# Single replacements in a minibinder against a bacterial oxidoreductase

The target was a bacterial NADP-dependent oxidoreductase domain-containing protein.

Target sequence: MQYADISGIDKPVSRLIQGTVMLEPDDRDGTFELLDGVFELGCTAFDTAHVYGGGKAERVLGAWVNDRGVRDKVVIVDKGAHPNADRKRVTPFDITADLHDNLARLKSDYVDLFLLHRDDPDVPVGPIVEVLNEHVQAGLIRAFGGSNWSAARVAEANEYAESHGLIGFAASSPNHSLAIPSQMPWAGCISISGPEGQPDRQWYAQAQIPVLFWSSLAGGFFSGRFSRPTTETTTETTDDYFDELVQTCYCTDENFDRLEWAQRTAEQMGLSLPQVALAWVLAEPMNVFALVGCRTPEEFAANAAALDVELPADRPQ

Starting binder sequence: SDMTEEEYKEAQKILAEMIAELNNLFMDVSSGGSKKSPEAQRIFAAIKATRALKNEVKREYER

Structure prediction before any mutation:
């Protein structure tokens, strides 16, 4: 496992971050076994949010951390400011309310990295940065950042912070993967993949702020179980929710060309498809932390091997 | 095809946005992508129907 620093966090942050959206909270013993195995393999960072099972993911993660007594050894990435049916909810009031609810569900006195799950560009950055600084000062969070914020909005927030002697965003968490999404899977999300994301990737490469890439394996597109669209397959639906997401977002001719490159590279290097795809994300000239949705410790171990992979120069951009 | 390029692009944008909103709703009512509840099953059926419609519009435009 490899580690790096995130400003404000006095613990080593693993370059792989275990997601929690796929946890089965009703299977507590199985969930604890998974989290134990991932932690034993050197993962220190875990990503969660209220919207993951309506707070169930937060509750089971918090229960595990407290039962194992490892709060001071793990980095919890949690999130607030998710829209509801009536409002975008990216105000100082909403941020504060959501943070306190996060802490209650986690049964924790603090969050290591608190992300704003969405942006509202109609809200000035000043009040947002100021309230997050209050929570740092109060010891409720160690660092904060934006998920699905444009690079321009992150830059604006950090310019405000610098000019006012405040702490800025320590991290950003957009979508990025070897596969280029033809559309976003969820409303209010931002990808930096493909030609349209190039200006944002250039900004992150220059700024070198930590980037936490979600769906780094494109939701399972790199399993190899999907087929290139034909006239007969372009209308096919699935009975699996995550397979339906992959069909919607990733099953394009360009992404099957990228899959073929990954297949050839995997064969040449003695690697799996997911290992090549993850290595591609980790090789980006940015300060990369990859979110992974491992369902077993064996999957996590296989993903961790991608950290040591050096890809050939002919890799897709 | 009877659609203009502009009409096609707008239809594709609207259908993609509908799918993304339905996916938000599905994640809110499910646990990790589970279809256990009748509500989650109905939302998932709507997701599949919307994607099928988006693909049908594409085929008709490209015909």
């Amino acid at each position: 496992m490899q580690y790096a620093d995130i400003s404000g966090i006095d613990k080593p942050v693993s370059r792989l971050i275990q997601g929690t959206v796929m946890l089965e909270p009703d299977d507590r013993d199985g969930t604890f076994e998974l989290l134990d195995g991932v932690f034993e393999l050197g993962c220190t960072a875990f990503d969660t949010a209220h919207v993951y099972g309506g707070g169930k993911a937060e509750r089971v993660l918090g229960a595990w951390v407290n039962d194992r007594g490892v709060r001071d050894k793990v980095v919890i990435v949690d999130k607030g400011a998710h829209p509801n049916a009536d409002r975008k909810r990216v105000t100082p009031f909403d941020i504060t309310a959501d943070l306190h609810d996060n802490l209650a569900r986690l049964k924790s006195d603090y969050v290591d990295l608190f992300l704003l799950h969405r942006d509202d560009p109609d809200v000035p950055v000043g009040p947002i940065v100021e309230v997050l600084n209050e929570h740092v000062q109060a010891g409720l969070i160690r660092a904060f950042g934006g998920s699905n914020w444009s690079a321009a909005r992150v830059a604006e927030a950090n310019e405000y912070a610098e000019s006012h002697g405040l702490i800025g965003f320590a991290a950003s968490s957009p979508n990025h993967s070897l596969a280029i999404p033809s559309q976003m899977p969820w409303a209010g999300c931002i990808s930096i993949s493909g030609p349209e994301g190039q200006p944002d990737r250039q900004w992150y490469a220059q700024a070198q702020i930590p980037v936490l890439f979600w769906s780094s394996l494109a939701g399972g597109f790199f399993s190899g179980r999907f087929s290139r669209p034909t006239t007969e397959t372009t209308t096919e639906t699935t009975d699996d929710y995550f397979d339906e997401l992959v069909q919607t977002c990733y099953c394009t001719d360009e992404n099957f060309d990228r899959l073929e490159w990954a297949q050839r590279t995997a064969e040449q290097m003695g690697l799996s498809l997911p290992q090549v795809a993850l290595a591609w994300v980790l090789a980006e000239p940015m300060n990369v932390f990859a979110l992974v949705g491992c369902r077993t410790p064996e999957e996590f171990a296989a993903n961790a091997a991608a950290l040591d992979v050096e890809l050939p120069a002919d890799r897709p951009q | 095809s009877d659609m203009t390029e502009e009409e096609y692009k707008e239809a594709q944008k609207i259908l993609a946005e509908m799918i993304a909103e339905l996916n938000n709703l599905f994640m809110d009512v499910s646990s990790g992508g589970s279809k256990k509840s009748p509500e989650a099953q109905r939302i998932f059926a709507a997701i599949k129907a919307t994607r099928a419609l988006k693909n049908e519009v594409k085929r008709e435009y490209e015909r």

All structures and effects on binding described here were predicted by computation, not measured in a laboratory.

## R51Q

R51Q, in the binder's second helix, ranked lower than the starting design. Arginine had formed a salt bridge with target E244, hydrogen-bonded to the E236 backbone and rested against Q247 and T248. Glutamine engaged only T248. Its new hydrogen bond there apparently could not make up for the lost reach and positive charge, and R51 was retained.

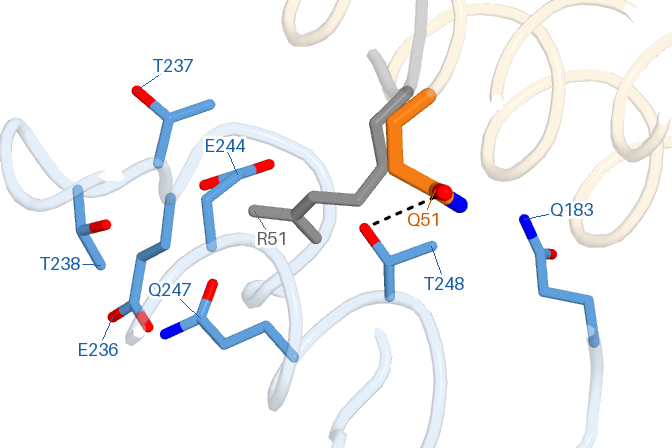
R51Q, with the old side chain in gray, the new one in orange and target residues, including E236, E244 and T248, in blue. Only one of the repeated predictions is pictured each time, with dashes for its possible hydrogen bonds; some don't hold up in repeat predictions, and the text doesn't count them.

## N24S

In the first helix, N24S left the ranking about the same. Serine preserved the hydrogen bond to the backbone of target A187 but gave up asparagine's packing against W186 and A187. This suggested that a small polar side chain was sufficient here. The replacement was not carried forward.

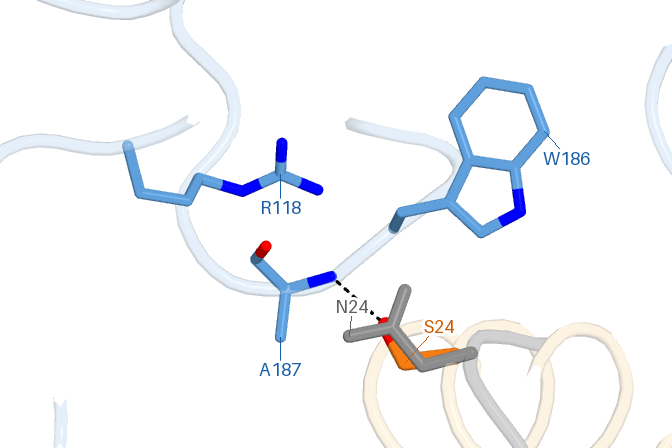
N24S beside target R118, W186 and A187.

## K48W

The design ranked lower with K48W in the second helix. Lysine had paired with target D239 and lain against T237 and E244. Tryptophan kept the T237 contact and hydrogen-bonded to the E236 backbone, but lost the salt bridge and the E244 contact, while binder F44 exchanged target D239 for T238. A flexible, positive side chain probably suited this acidic patch better than a bulky ring, and lysine stayed.

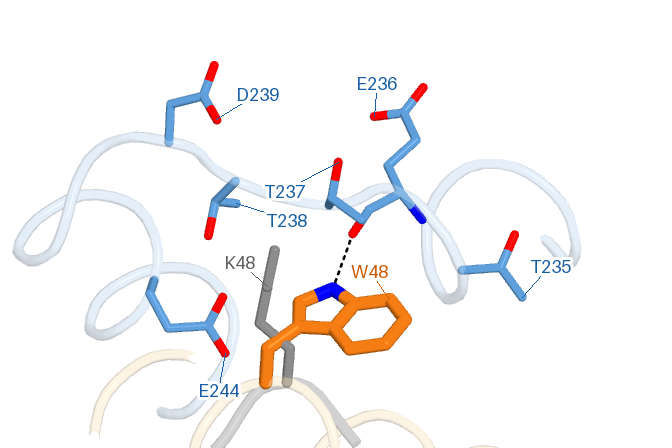
K48W with target residues T235 to D239 and E244.

## I19T

The first-helix replacement I19T made no appreciable difference to the ranking and was set aside. Isoleucine and threonine both merely grazed target Q183 and T248, consistent with a peripheral site that accepted either compact, branched side chain.

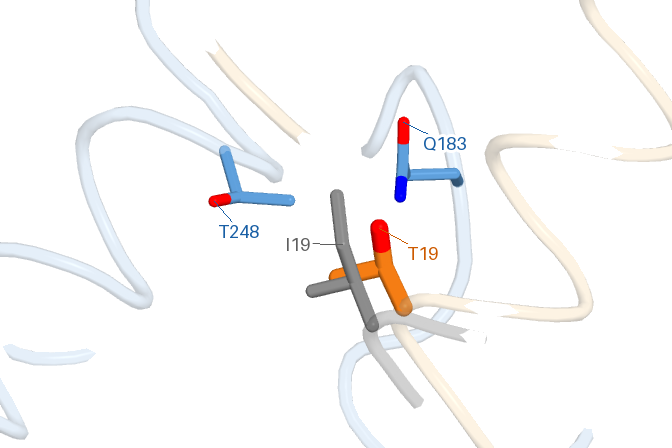
I19T near target Q183 and T248.

## A20Y

With A20Y, also in the first helix, the design ranked far lower. Alanine had sat against target W186 and A187, close enough for a main-chain hydrogen bond with A187. Tyrosine still touched both residues, but that bond disappeared, as did the packing of binder A16, E21 and N23 against target Q183, A187 and Y241, respectively. The large ring likely displaced the helix from this target loop. Alanine was kept.

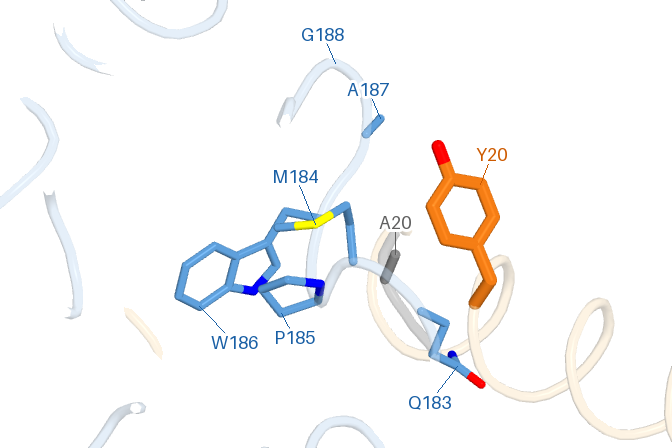
A20Y alongside target residues Q183 to G188.

## A16S

A16S ranked about level with the starting design. Serine maintained this first-helix position's contact with target Q183 and added hydrogen bonds to it. Such bonds may gain little when they simply replace bonds to water, and the replacement was not adopted.

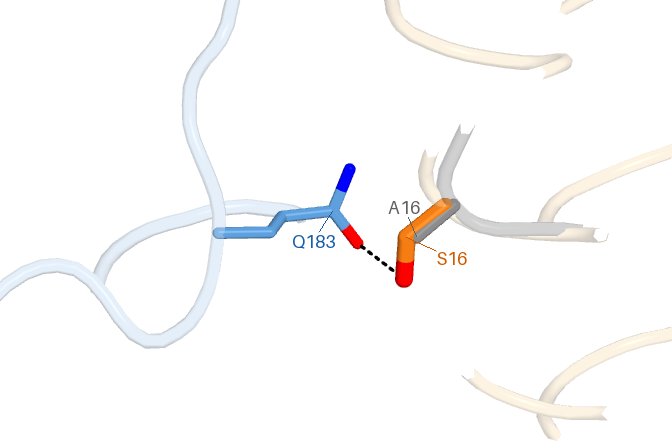
A16S next to target Q183.

## G32L

Placing leucine in the binder's loop, G32L, left the rank essentially unchanged. Glycine had only brushed target V21 and F242, and leucine found no lasting partner, so its hydrophobic surface apparently went unused. The starting sequence remained the best design so far.

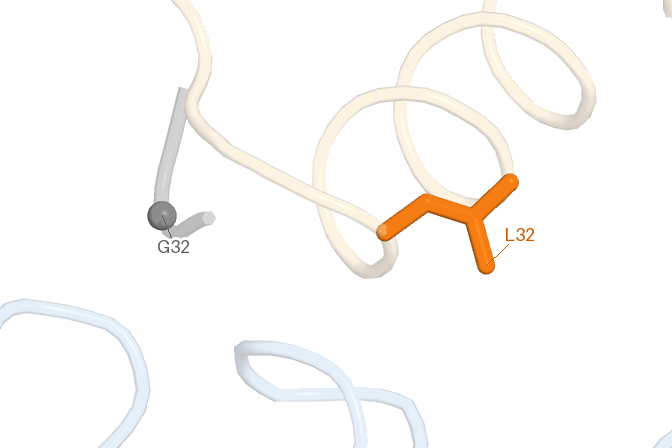
G32L, with the old binder overlaid on the new pose and no target residue close enough to be drawn.

## N24D

N24D, in the first helix, ranked higher and became the best design so far. Aspartate kept asparagine's contact with target W186 and the hydrogen bond to the A187 backbone, although packing against A187 was lost. In the second helix, binder I47 now met target E244, and binder K48 bonded to the backbone of target T238. The negative charge may have complemented nearby target R118, but no salt bridge appeared at this step, so the contacts did not settle the cause.

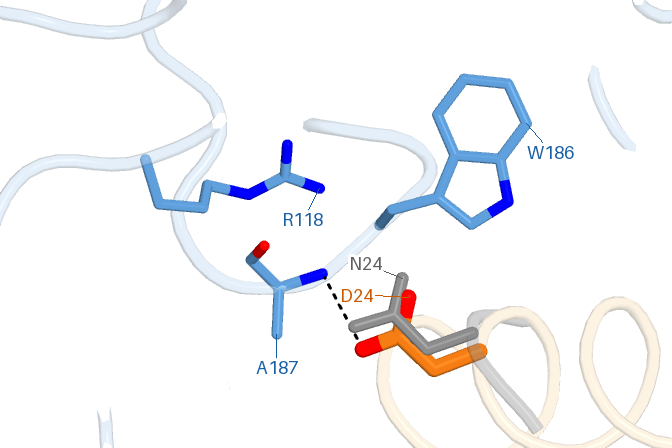
N24D with target R118, W186 and A187.

## R59Y

Added to the N24D design, R59Y produced a similar rank. Arginine, near the end of the second helix, had scarcely reached target T235, whereas tyrosine lay against T231 and T234. The contacts just gained by binder I47 and K48 disappeared, however, possibly offsetting the new packing. Arginine was retained.

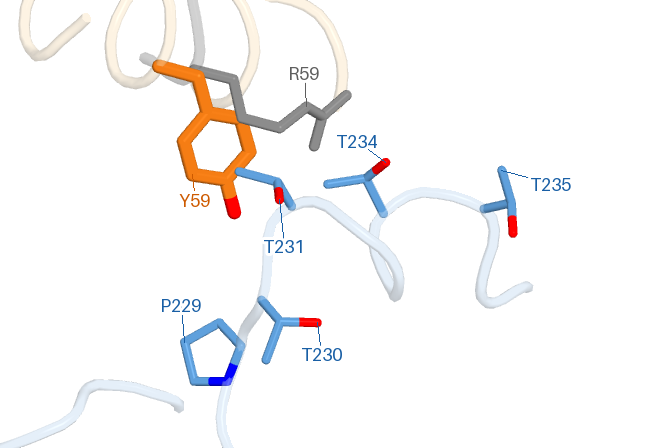
R59Y near target T231, T234 and T235.

## I19R

I19R ranked far lower than the best design so far. Where isoleucine had made only glancing contact from the first helix, arginine leaned on target T248 and hydrogen-bonded to it. Binder D24 also gained a salt bridge with target R118, while binder I47 and K54 lost their respective contacts with target E244 and Q183. These exchanges did not readily explain so large a drop. Since threonine had been tolerated, arginine's length or charge may have been responsible. The replacement was discarded.

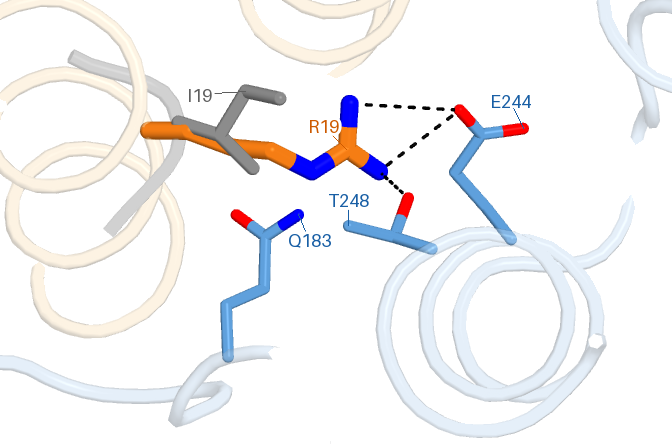
I19R among target Q183, E244 and T248.

## N23L

The first-helix replacement N23L ranked far lower and was dropped. Asparagine had hydrogen-bonded to the backbone of target P185 and nestled against Y241 and L245, with its own backbone bonded to Y241. It thus linked separate stretches of the target. The leucine variant could not be placed reliably, so its contacts were unknown, but the inability of leucine's side chain to form hydrogen bonds was a plausible cause.

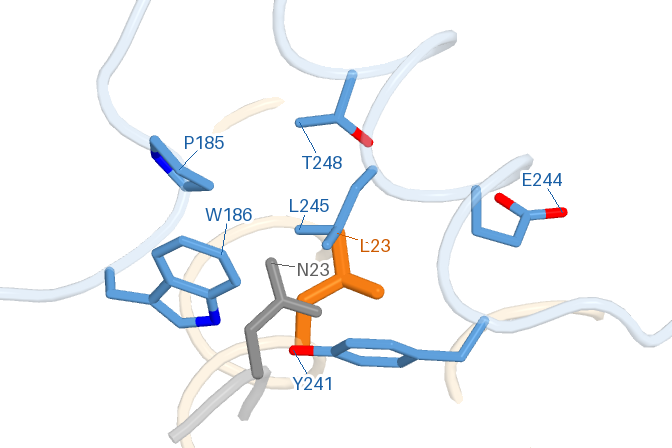
N23L with target P185, W186, Y241 and L245.

## K35V

With K35V in the binder's loop, the design ranked higher, and this replacement was carried forward alongside N24D. Lysine had formed a salt bridge with target D239 and a hydrogen bond to its backbone; valine only skimmed D239 and Y241. Meanwhile, binder M27 exchanged target Y241 for Y52, and binder N23 bonded to target Y241 through its side chain instead of its backbone. Releasing the loop from D239 may have allowed the first helix to settle more favorably.

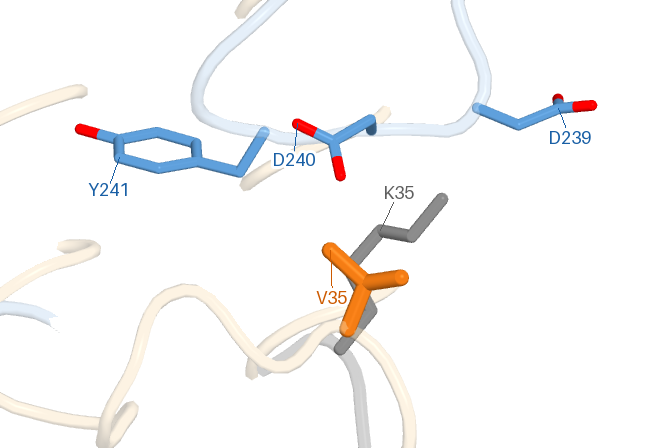
K35V beside target D239, D240 and Y241.

## S31G

S31G, in the same loop, ranked lower than the N24D/K35V design. Serine had rested against target P25, whereas glycine made only faint contact with G53. Binder M27 also left target V21 and Y52 and returned to Y241. Removing the side chain probably loosened the loop and the adjoining helix end, and serine was kept.

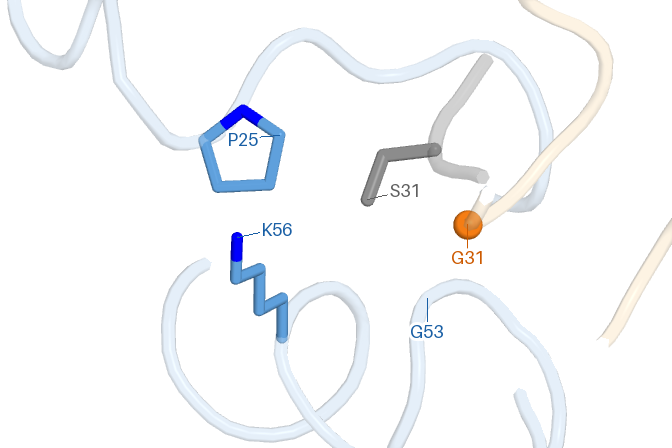
S31G near target P25, G53 and K56.

## G32K

A lower rank followed the loop replacement G32K, which was not retained. Glycine had lightly touched target V21, M22, L23 and F242, while lysine made no persistent contact. Binder S31 lost target P25, and binder M27 lost target V21 and Y52. Leucine had been tolerated here, though before N24D/K35V, so the penalty could have reflected either lysine's charge or a loop arrangement that now left less room for a side chain.

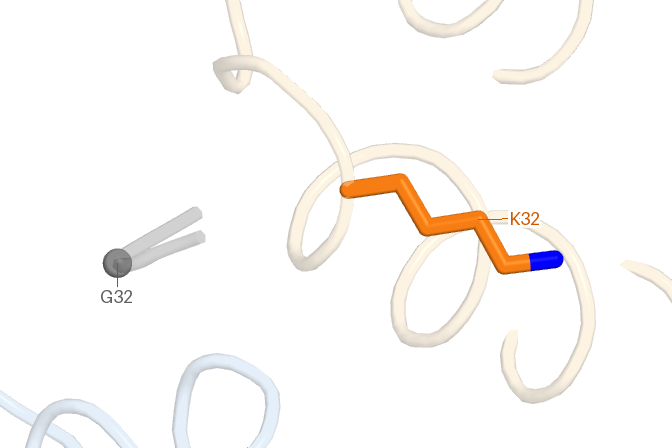
G32K, with the old binder superimposed on the new pose and no target residue near enough to be shown.

## N24D/K35V

The best design overall carried N24D/K35V. It ranked far higher than the starting design, and its interface was predicted with confidence.

Final binder sequence: SDMTEEEYKEAQKILAEMIAELNDLFMDVSSGGSVKSPEAQRIFAAIKATRALKNEVKREYER

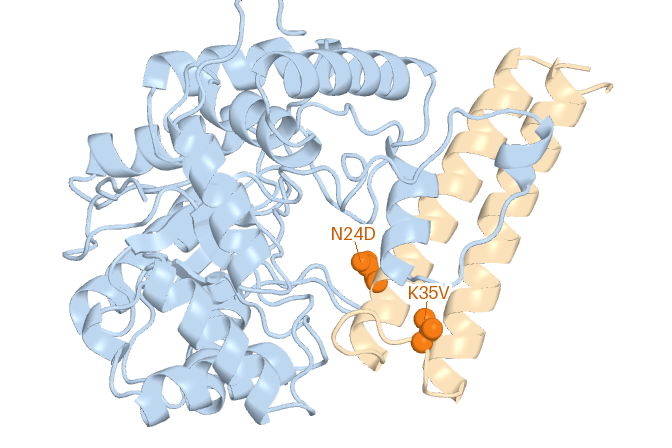
The whole N24D/K35V complex, with the target in pale blue, the binder in pale orange and the replaced side chains as orange spheres.

In the binder's first helix, the predictions favored a close fit to the target's Q183 to A187 loop: a small alanine at position 20, a hydrogen-bonding asparagine at 23 and aspartate at 24. Binder F26 and M27 supplied hydrophobic contacts, as did F44 and I47 in the second helix, although none of these was varied. Opposite the target's acidic D239 to E244 stretch, the predictions favored the long, positive side chains of binder K48 and R51. In the binder's loop, they favored serine at 31, glycine over lysine at 32 and valine over lysine at 35, a combination that accompanied contact between binder M27 and target V21 and Y52.

For predicted binding, the changes to avoid were a bulky ring at binder position 20 or 48, arginine at 19, leucine at 23, glycine at 31 and a shorter, neutral side chain at 51. Extra contacts at positions 16 and 59 brought no clear benefit, so the predictions favored preserving the central fit and charge pairing over adding contacts at the edges.